Mutational analysis of a nanobody modelled against an archaeal nucleotidyltransferase domain protein

The binder, a nanobody, covers a largely helical surface of an archaeal nucleotidyltransferase domain protein, where hydrophobic side chains lie among charged ones. All structures and effects described here are computed rather than measured.

Target sequence: MILMLPKIKNSLKTEKNVLFAYVYGSFARGEADYSDIDIAVFLSKVPKNSADYEARLKQKLERQTGKPVEVRIMNSMPLLLKSRVLKEGKTIFSRNKRARIGFETALIGQYLDFSHLMQEFDQRRLERYGIR

Starting nanobody: QVQLQESGGGSVQAGGSLKLSCAASGRTSSIASMGWFRQAPGQDREFVATIVLESFTVYADSVKGRFTISRDNAKNTGYLQMNSLKPEDTAVYYCAASKDPIFRDVDEVDYWGQGTQVTVSS

In silico complex, binder last:
Amino acid sequence: MILMLPKIKNSLKTEKNVLFAYVYGSFARGEADYSDIDIAVFLSKVPKNSADYEARLKQKLERQTGKPVEVRIMNSMPLLLKSRVLKEGKTIFSRNKRARIGFETALIGQYLDFSHLMQEFDQRRLERYGIR
Amino acid sequence: QVQLQESGGGSVQAGGSLKLSCAASGRTSSIASMGWFRQAPGQDREFVATIVLESFTVYADSVKGRFTISRDNAKNTGYLQMNSLKPEDTAVYYCAASKDPIFRDVDEVDYWGQGTQVTVSS
Repeated sequence: MILMLPKIKNSLKTEKNVLFAYVYGSFARGEADYSDIDIAVFLSKVPKNSADYEARLKQKLERQTGKPVEVRIMNSMPLLLKSRVLKEGKTIFSRNKRARIGFETALIGQYLDFSHLMQEFDQRRLERYGIR
Repeated sequence: QVQLQESGGGSVQAGGSLKLSCAASGRTSSIASMGWFRQAPGQDREFVATIVLESFTVYADSVKGRFTISRDNAKNTGYLQMNSLKPEDTAVYYCAASKDPIFRDVDEVDYWGQGTQVTVSS
């Protein structure tokens, strides 16, 4: 972890489109047997070919770290994955603090609204079974 | 502008429980999040838990399932319930608060308490 974070930061600094980024998953949790390094990037503008952008950045980071890296564009992640990144991840790069705080504030609100709805849904399922 | 005062530290046998409190005073309306860090002798201060809006919680993996963070915004007080304590939980525990909605690193903390000692005997 100590050797990897500075290399990742330096590589991401050269990516003008990246406003902020997180490391997450088993590597971010400090697990000794992590399989790859998971990176989420938040972009100023999402490219039309997101898969090509992710693949190019993955290749760049793998050269710098010598480890398998997975890159995901965070702008379009599903809500539950975004929330996992925020709960488990660590900010490794932030070019624009105001944008990051705005994103995190909105995400926390969305997550809490969703969690409340799912709690009510699960109660209705239990009540249906119990009526039987 | 914000003062944080911890309480509830002490000594306990392994497997035991303690509850820490952190009272916030001053311009508490500027606090978006509260949390806890800890520091064992000779080590860096490490993240333990953060709470936002009384319900959004984040824990260090080493304490998940054993520790519960909570917050009473009306009293401007945060709590850390520590169960199933282990000798490796021995540390000075620091209350932390931030103007930002979430923090996991010392660099993201705006206000610190003075710390309270927790000692877990084997």

Numbering is sequential along each chain and follows no antibody scheme. At the start, the binder's CDR2 loop rests on target Leu86, Lys87, Ile108, Tyr111 and Leu112, while its CDR3 loop meets target Leu86, Lys97, Ile101 and Glu104. Every mutation is in the binder, and each mutant is built on and compared with the running best, initially the starting design.

1. When serine 55 to tyrosine in CDR2 and arginine 104 to histidine in CDR3 are introduced together, predicted binding declines. Binder Ser55 only grazes target Leu112, and binder Arg104 only grazes target Gly89. The mutant has no reliable pose, so its contacts are unknown, and the loss cannot be assigned to either new ring. Both mutations are dropped.

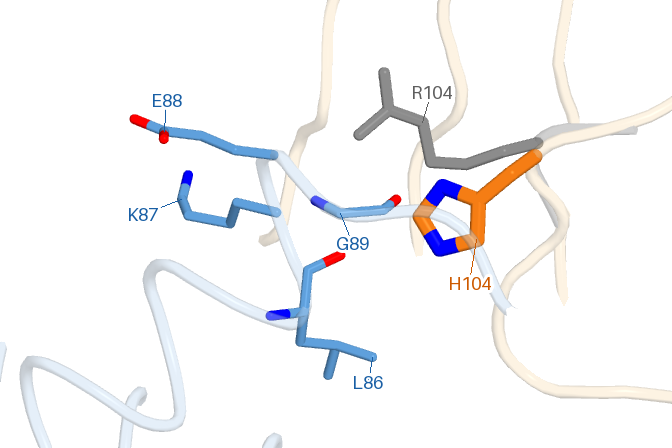
Arginine 104 to histidine, overlaid on the earlier design's pose near target Leu86, Lys87, Glu88 and Gly89, with the old side chain gray, the new one orange and target residues blue. Dashes in these pictures mark polar contacts in a single prediction; the text goes by what most predictions agree on, which may be fewer bonds.

2. Lysine 99 to serine versus the running best is a tie in predicted binding. Binder Lys99, in CDR3, has no stable contact with the target, which may be why its length and charge seem dispensable. The mutant's placement is uncertain, however, and the starting design stays.

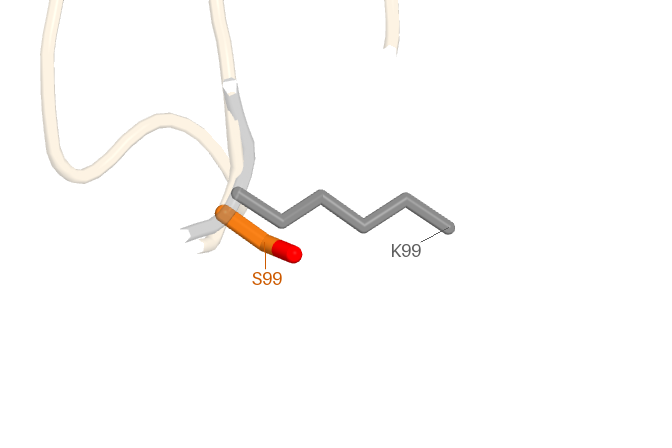
Lysine 99 to serine, with no target residue close enough to be drawn.

3. Relative to the running best, arginine 104 to tyrosine is predicted to disfavor complex formation. The light touch of binder Arg104 on target Gly89 gives way to a complex that cannot be placed with confidence. Both mutants with a ring here have fared poorly, suggesting that the site prefers a flexible, positive side chain, though only this one isolates the position. Arginine is retained.

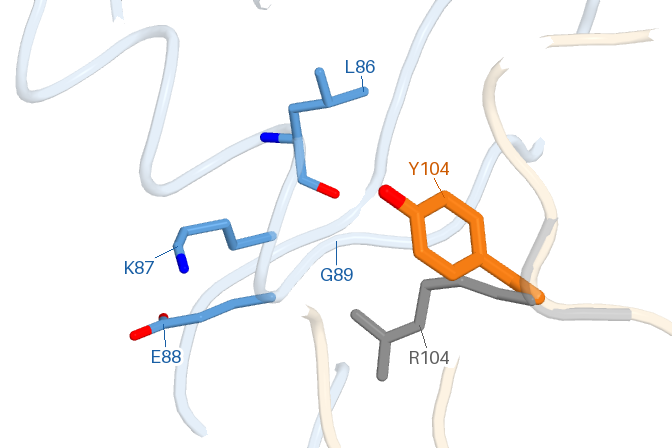
Arginine 104 to tyrosine, overlaid on the earlier design's pose near target Leu86, Lys87, Glu88 and Gly89.

4. With leucine 53 to isoleucine in CDR2, predicted binding holds steady. Binder Leu53 packs against target Leu112, whereas isoleucine, which branches closer to the backbone, only brushes it. This hydrophobic contact apparently loosens at little cost. The running best is unchanged.

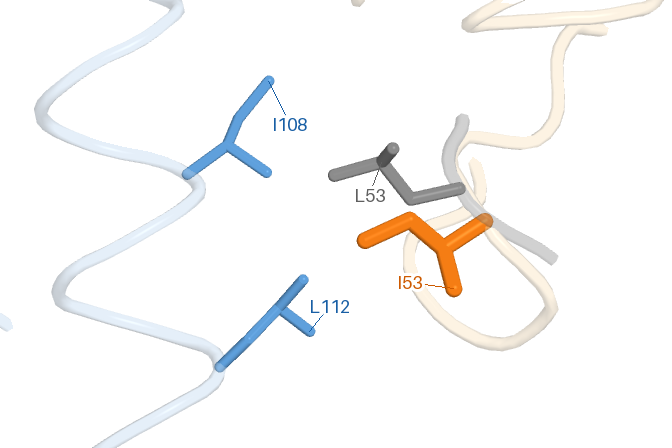
Leucine 53 to isoleucine, beside target Ile108 and Leu112.

5. Between arginine 104 to lysine and the running best, the predicted advantage goes to the mutant. Where arginine hardly reaches target Gly89, binder Lys104 hydrogen bonds to the backbone of target Leu86, Lys87 and Gly89, where a helix gives way to a loop. Helix ends of this kind expose carbonyl oxygens, and lysine's compact ammonium group probably fits among them better than a broad guanidinium group or a ring. This mutant becomes the running best.

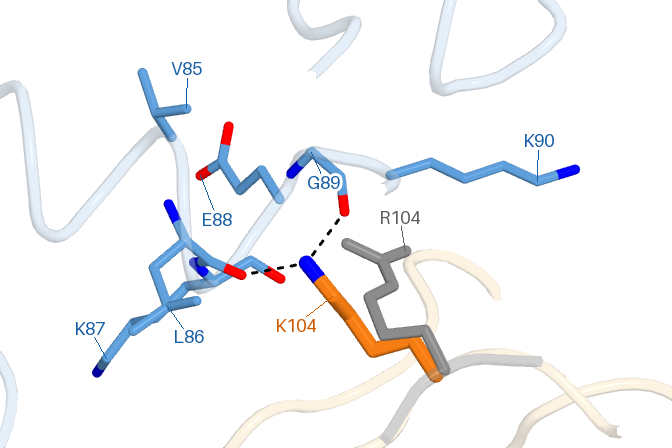
Arginine 104 to lysine, beside the target stretch from Val85 to Lys90.

6. Compared with the running best, serine 55 to valine is expected to disfavor the complex. Binder Ser55 makes only glancing contact with target Leu112, and the valine mutant yields no dependable pose. The contacts do not explain the decline, although the lost hydroxyl or the added branching could disturb CDR2. Serine stays.

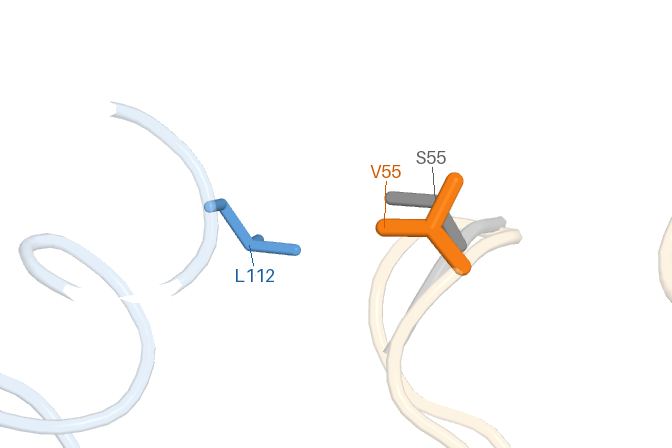
Serine 55 to valine, beside target Leu112.

7. When valine 52 to tyrosine is introduced into CDR2, predicted binding improves. Both side chains pack against target Ile108, but the aromatic ring plausibly covers more of this hydrophobic helix residue. Binder Pro101 now also lies against target Ile108, while a salt bridge from binder framework residue Asp61 to target Arg29 disappears. Tyr52 is carried forward.

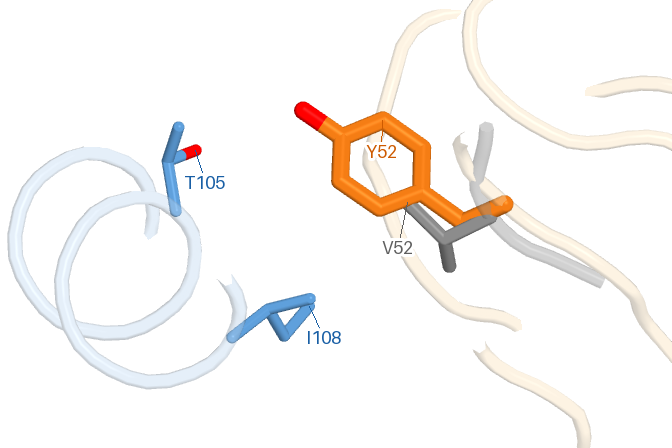
Valine 52 to tyrosine, beside target Thr105 and Ile108.

8. Leucine 53 to glycine and the running best come out level in predicted binding. Removing the side chain ends the packing of binder residue 53 on target Leu112 and leaves it without a lasting contact. Together with the isoleucine mutant, this suggests that the position contributes little. Leucine remains.

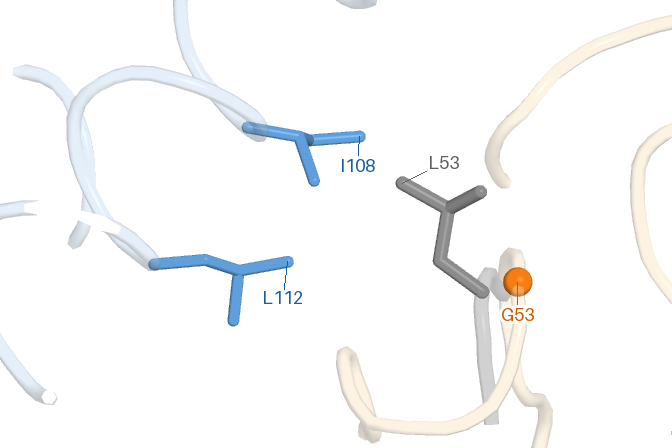
Leucine 53 to glycine, beside target Ile108 and Leu112.

9. Relative to the running best, aspartate 100 to tyrosine in CDR3 is predicted to favor complex formation. Binder Asp100 forms a salt bridge with target Lys97 and packs on target Ile101, whereas the tyrosine lies against target Lys97, Arg100 and Ile101. The ring may suit the long aliphatic stems of the basic residues. Binder Asp110 takes over the salt bridge to target Lys97, binder Glu108 gains a hydrogen bond to target Thr91, and binder Pro101 meets target Glu104. The benefit may thus be spread across the loop, and Tyr100 is kept.

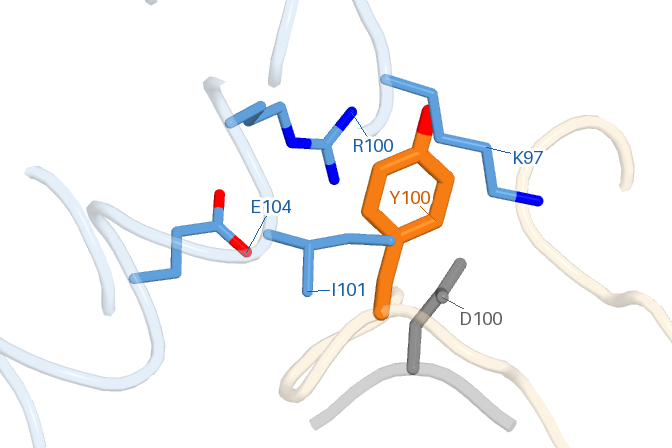
Aspartate 100 to tyrosine, beside target Lys97, Arg100, Ile101 and Glu104.

10. On introducing aspartate 110 to asparagine in CDR3, predicted binding falls. The neutral amide gives up the salt bridge to target Lys97 and finds no stable partner. Binder Pro101 also loses its packing on target Ile101 and Glu104, although binder Ile102 picks up target Ile108. Since the two side chains are similar in size, the charge is probably what matters. Aspartate is retained.

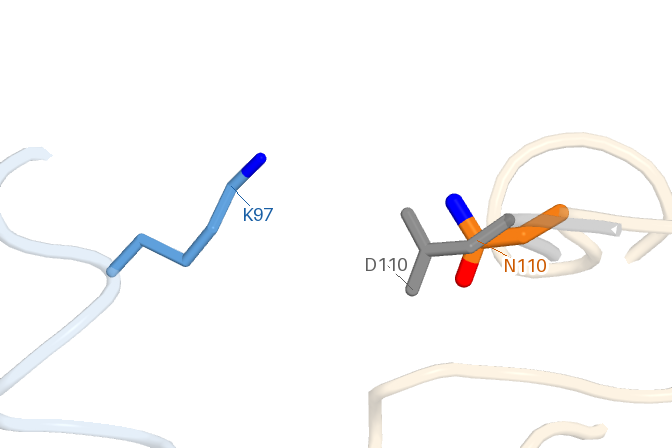
Aspartate 110 to asparagine, beside target Lys97.

11. Phenylalanine 56 to proline in CDR2 with proline 101 to glycine in CDR3, set against the running best, gives a large predicted advantage to the running best. Binder Phe56 packs on target Lys87, Ile108 and Tyr111, and binder Pro101 on target Ile101, Glu104, Thr105 and Ile108. The mutant has no trustworthy pose. Both mutations remove nonpolar surface and alter backbone flexibility, so either or both could be responsible, and neither is kept.

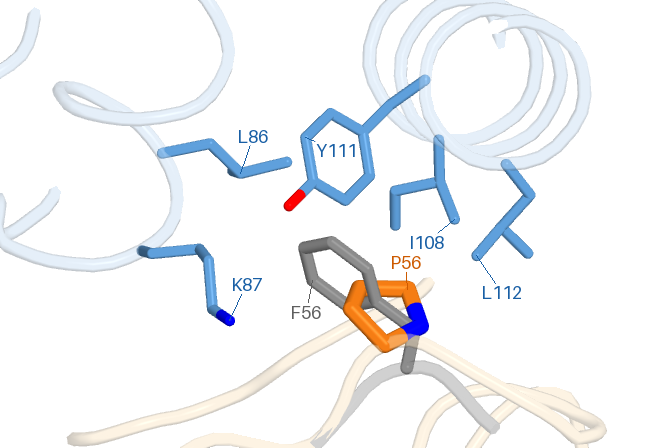
Phenylalanine 56 to proline, overlaid on the earlier design's pose near target Leu86, Lys87, Ile108, Tyr111 and Leu112.

12. Relative to the running best, threonine 57 to glycine in CDR2 leaves predicted complex formation essentially unaffected. Both residues only skim target Lys87, so the threonine side chain seems to add little. Binder Ile102 gains a backbone hydrogen bond to target Arg100 and packing on target Ile108, without net benefit. The mutation is not adopted.

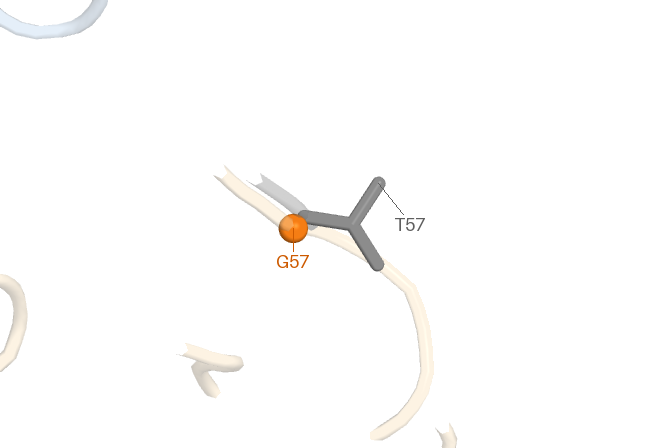
Threonine 57 to glycine, with no target residue near enough to be drawn.

13. When isoleucine 102 to valine is introduced into CDR3, predicted binding strengthens. Both residues pack against target Leu86, and binder Pro101 loses contact with target Ile101, so the contacts offer no clear explanation. Valine may simply keep the hydrophobic contact with less crowding. This mutant becomes the running best.

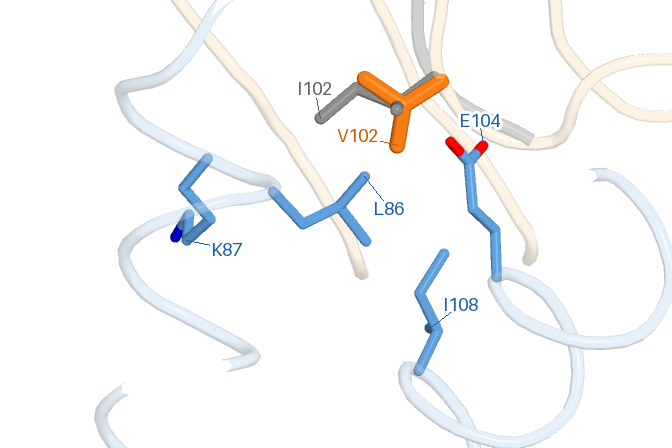
Isoleucine 102 to valine, beside target Leu86, Lys87, Glu104 and Ile108.

14. Tyrosine 52 to lysine versus the running best goes to the running best by a wide predicted margin. The lysine still packs on target Ile108, but offers it a thin, charged chain in place of a ring, which is probably a poor match. Binder Pro101 shifts from target Ile108 to Ile101 and Thr105, and binder Lys104 loses its hydrogen bond to the target Leu86 backbone. Tyrosine stays.

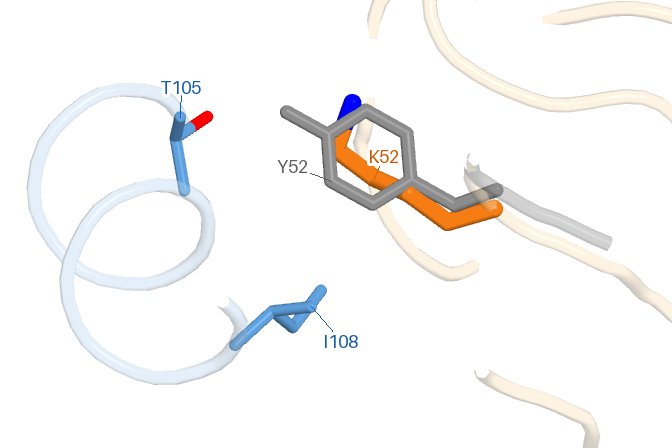
Tyrosine 52 to lysine, beside target Thr105 and Ile108.

15. Compared with the running best, tyrosine 52 to threonine together with proline 101 to tyrosine is expected to disfavor the complex strongly. Binder Tyr52 and Pro101 both cover target Ile108, with the proline also touching target Glu104, and the mutant cannot be positioned reliably. Shrinking one residue while enlarging the other may spoil their joint fit, but the two effects cannot be separated. Both are dropped.

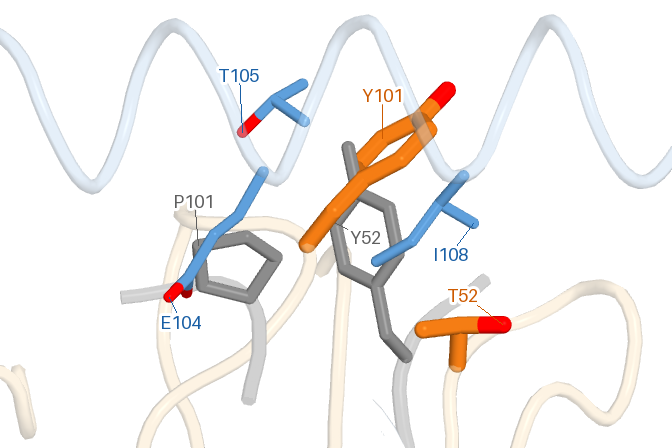
Proline 101 to tyrosine and tyrosine 52 to threonine, beside target Glu104, Thr105 and Ile108.

16. When phenylalanine 56 to tyrosine and lysine 99 to serine are introduced together, predicted binding improves. Binder Tyr56 keeps the ring's packing on target Ile108 and Tyr111 but not on Leu86 and Lys87. Binder Ser99 hydrogen bonds to target Lys97, whereas the lysine only brushes target Ile101, and the exchange also removes a positive charge near that basic residue. Binder Lys104 loses its bond to the target Leu86 backbone. Ser99 alone gave a tie, but in an earlier background, so neither mutation can take the credit. Both are carried forward.

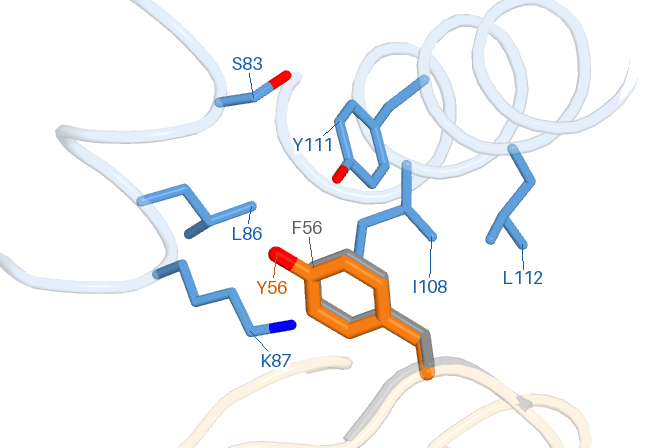
Phenylalanine 56 to tyrosine, beside target Ser83, Leu86, Lys87, Ile108, Tyr111 and Leu112.

17. Serine 55 to threonine ties with the running best in predicted binding. Each residue just grazes target Leu112. Threonine is branched like valine yet is tolerated, which hints that a small hydroxyl side chain suits this position, although the two were tested in different backgrounds. The running best keeps serine.

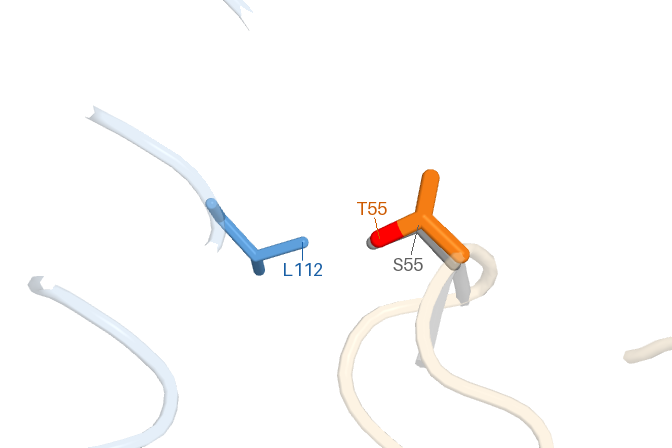
Serine 55 to threonine, beside target Leu112.

18. Relative to the running best, tyrosine 100 to isoleucine is predicted to disfavor complex formation. Isoleucine keeps the packing on target Lys97 and Arg100 but misses target Ile101. Binder Pro101 moves from target Ile108 to Ile101, and new backbone hydrogen bonds from binder Val102 to target Arg100 and Glu104 do not compensate. The site appears to need the reach of the flat ring more than hydrophobicity alone. Tyrosine is retained.

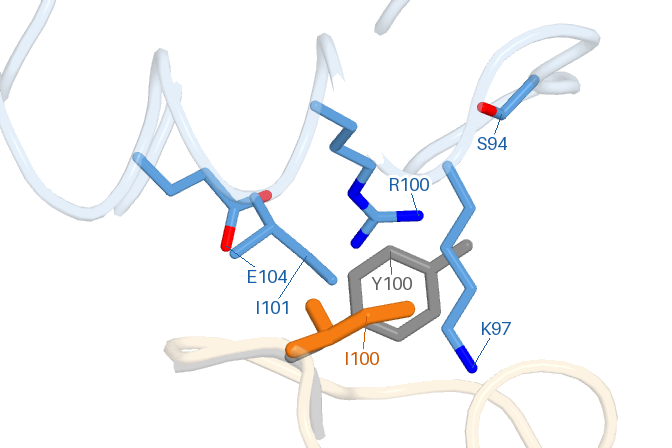
Tyrosine 100 to isoleucine, beside target Ser94, Lys97, Arg100, Ile101 and Glu104.

The overall best is mutant 16, which differs from the start at binder Tyr52, Tyr56, Ser99, Tyr100, Val102 and Lys104. Its predicted binding is far better than that of the starting design, and its interface is modelled with confidence.

Final nanobody: QVQLQESGGGSVQAGGSLKLSCAASGRTSSIASMGWFRQAPGQDREFVATIYLESYTVYADSVKGRFTISRDNAKNTGYLQMNSLKPEDTAVYYCAASSYPVFKDVDEVDYWGQGTQVTVSS

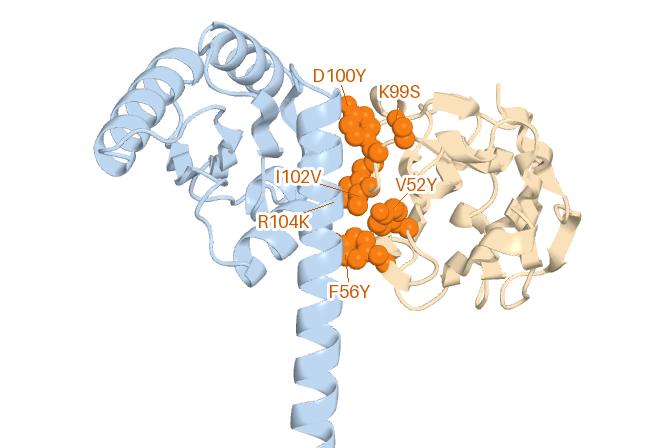
The whole final complex, with the target pale blue, the binder pale orange and the side chains that differ from the start as orange spheres.

For this target, the predictions favor a nonpolar center around its Ile108, covered by aromatic rings at binder positions 52 and 56 and by binder Pro101, although the proline was only ever changed alongside another residue. They also favor tyrosine at binder position 100, lying across target Lys97, Arg100 and Ile101, and a compact valine at binder position 102 against target Leu86.

Around this center, the models favor lysine at binder position 104 to bond with the backbone of target Lys87 and Gly89, and a negative charge at binder position 110 to pair with target Lys97. Binder Ser99 also bonds to target Lys97, and binder Glu108 to target Thr91 and Arg100, but their separate contributions are unknown. The side chains at binder positions 53 and 57 appear to matter little, and position 55 accepts serine or threonine.

In the binder, the predictions argue against lysine at position 52, valine at 55, isoleucine at 100, a ring at 104, loss of the charge at 110, and paired mutations that dismantle the cover over target Ile108.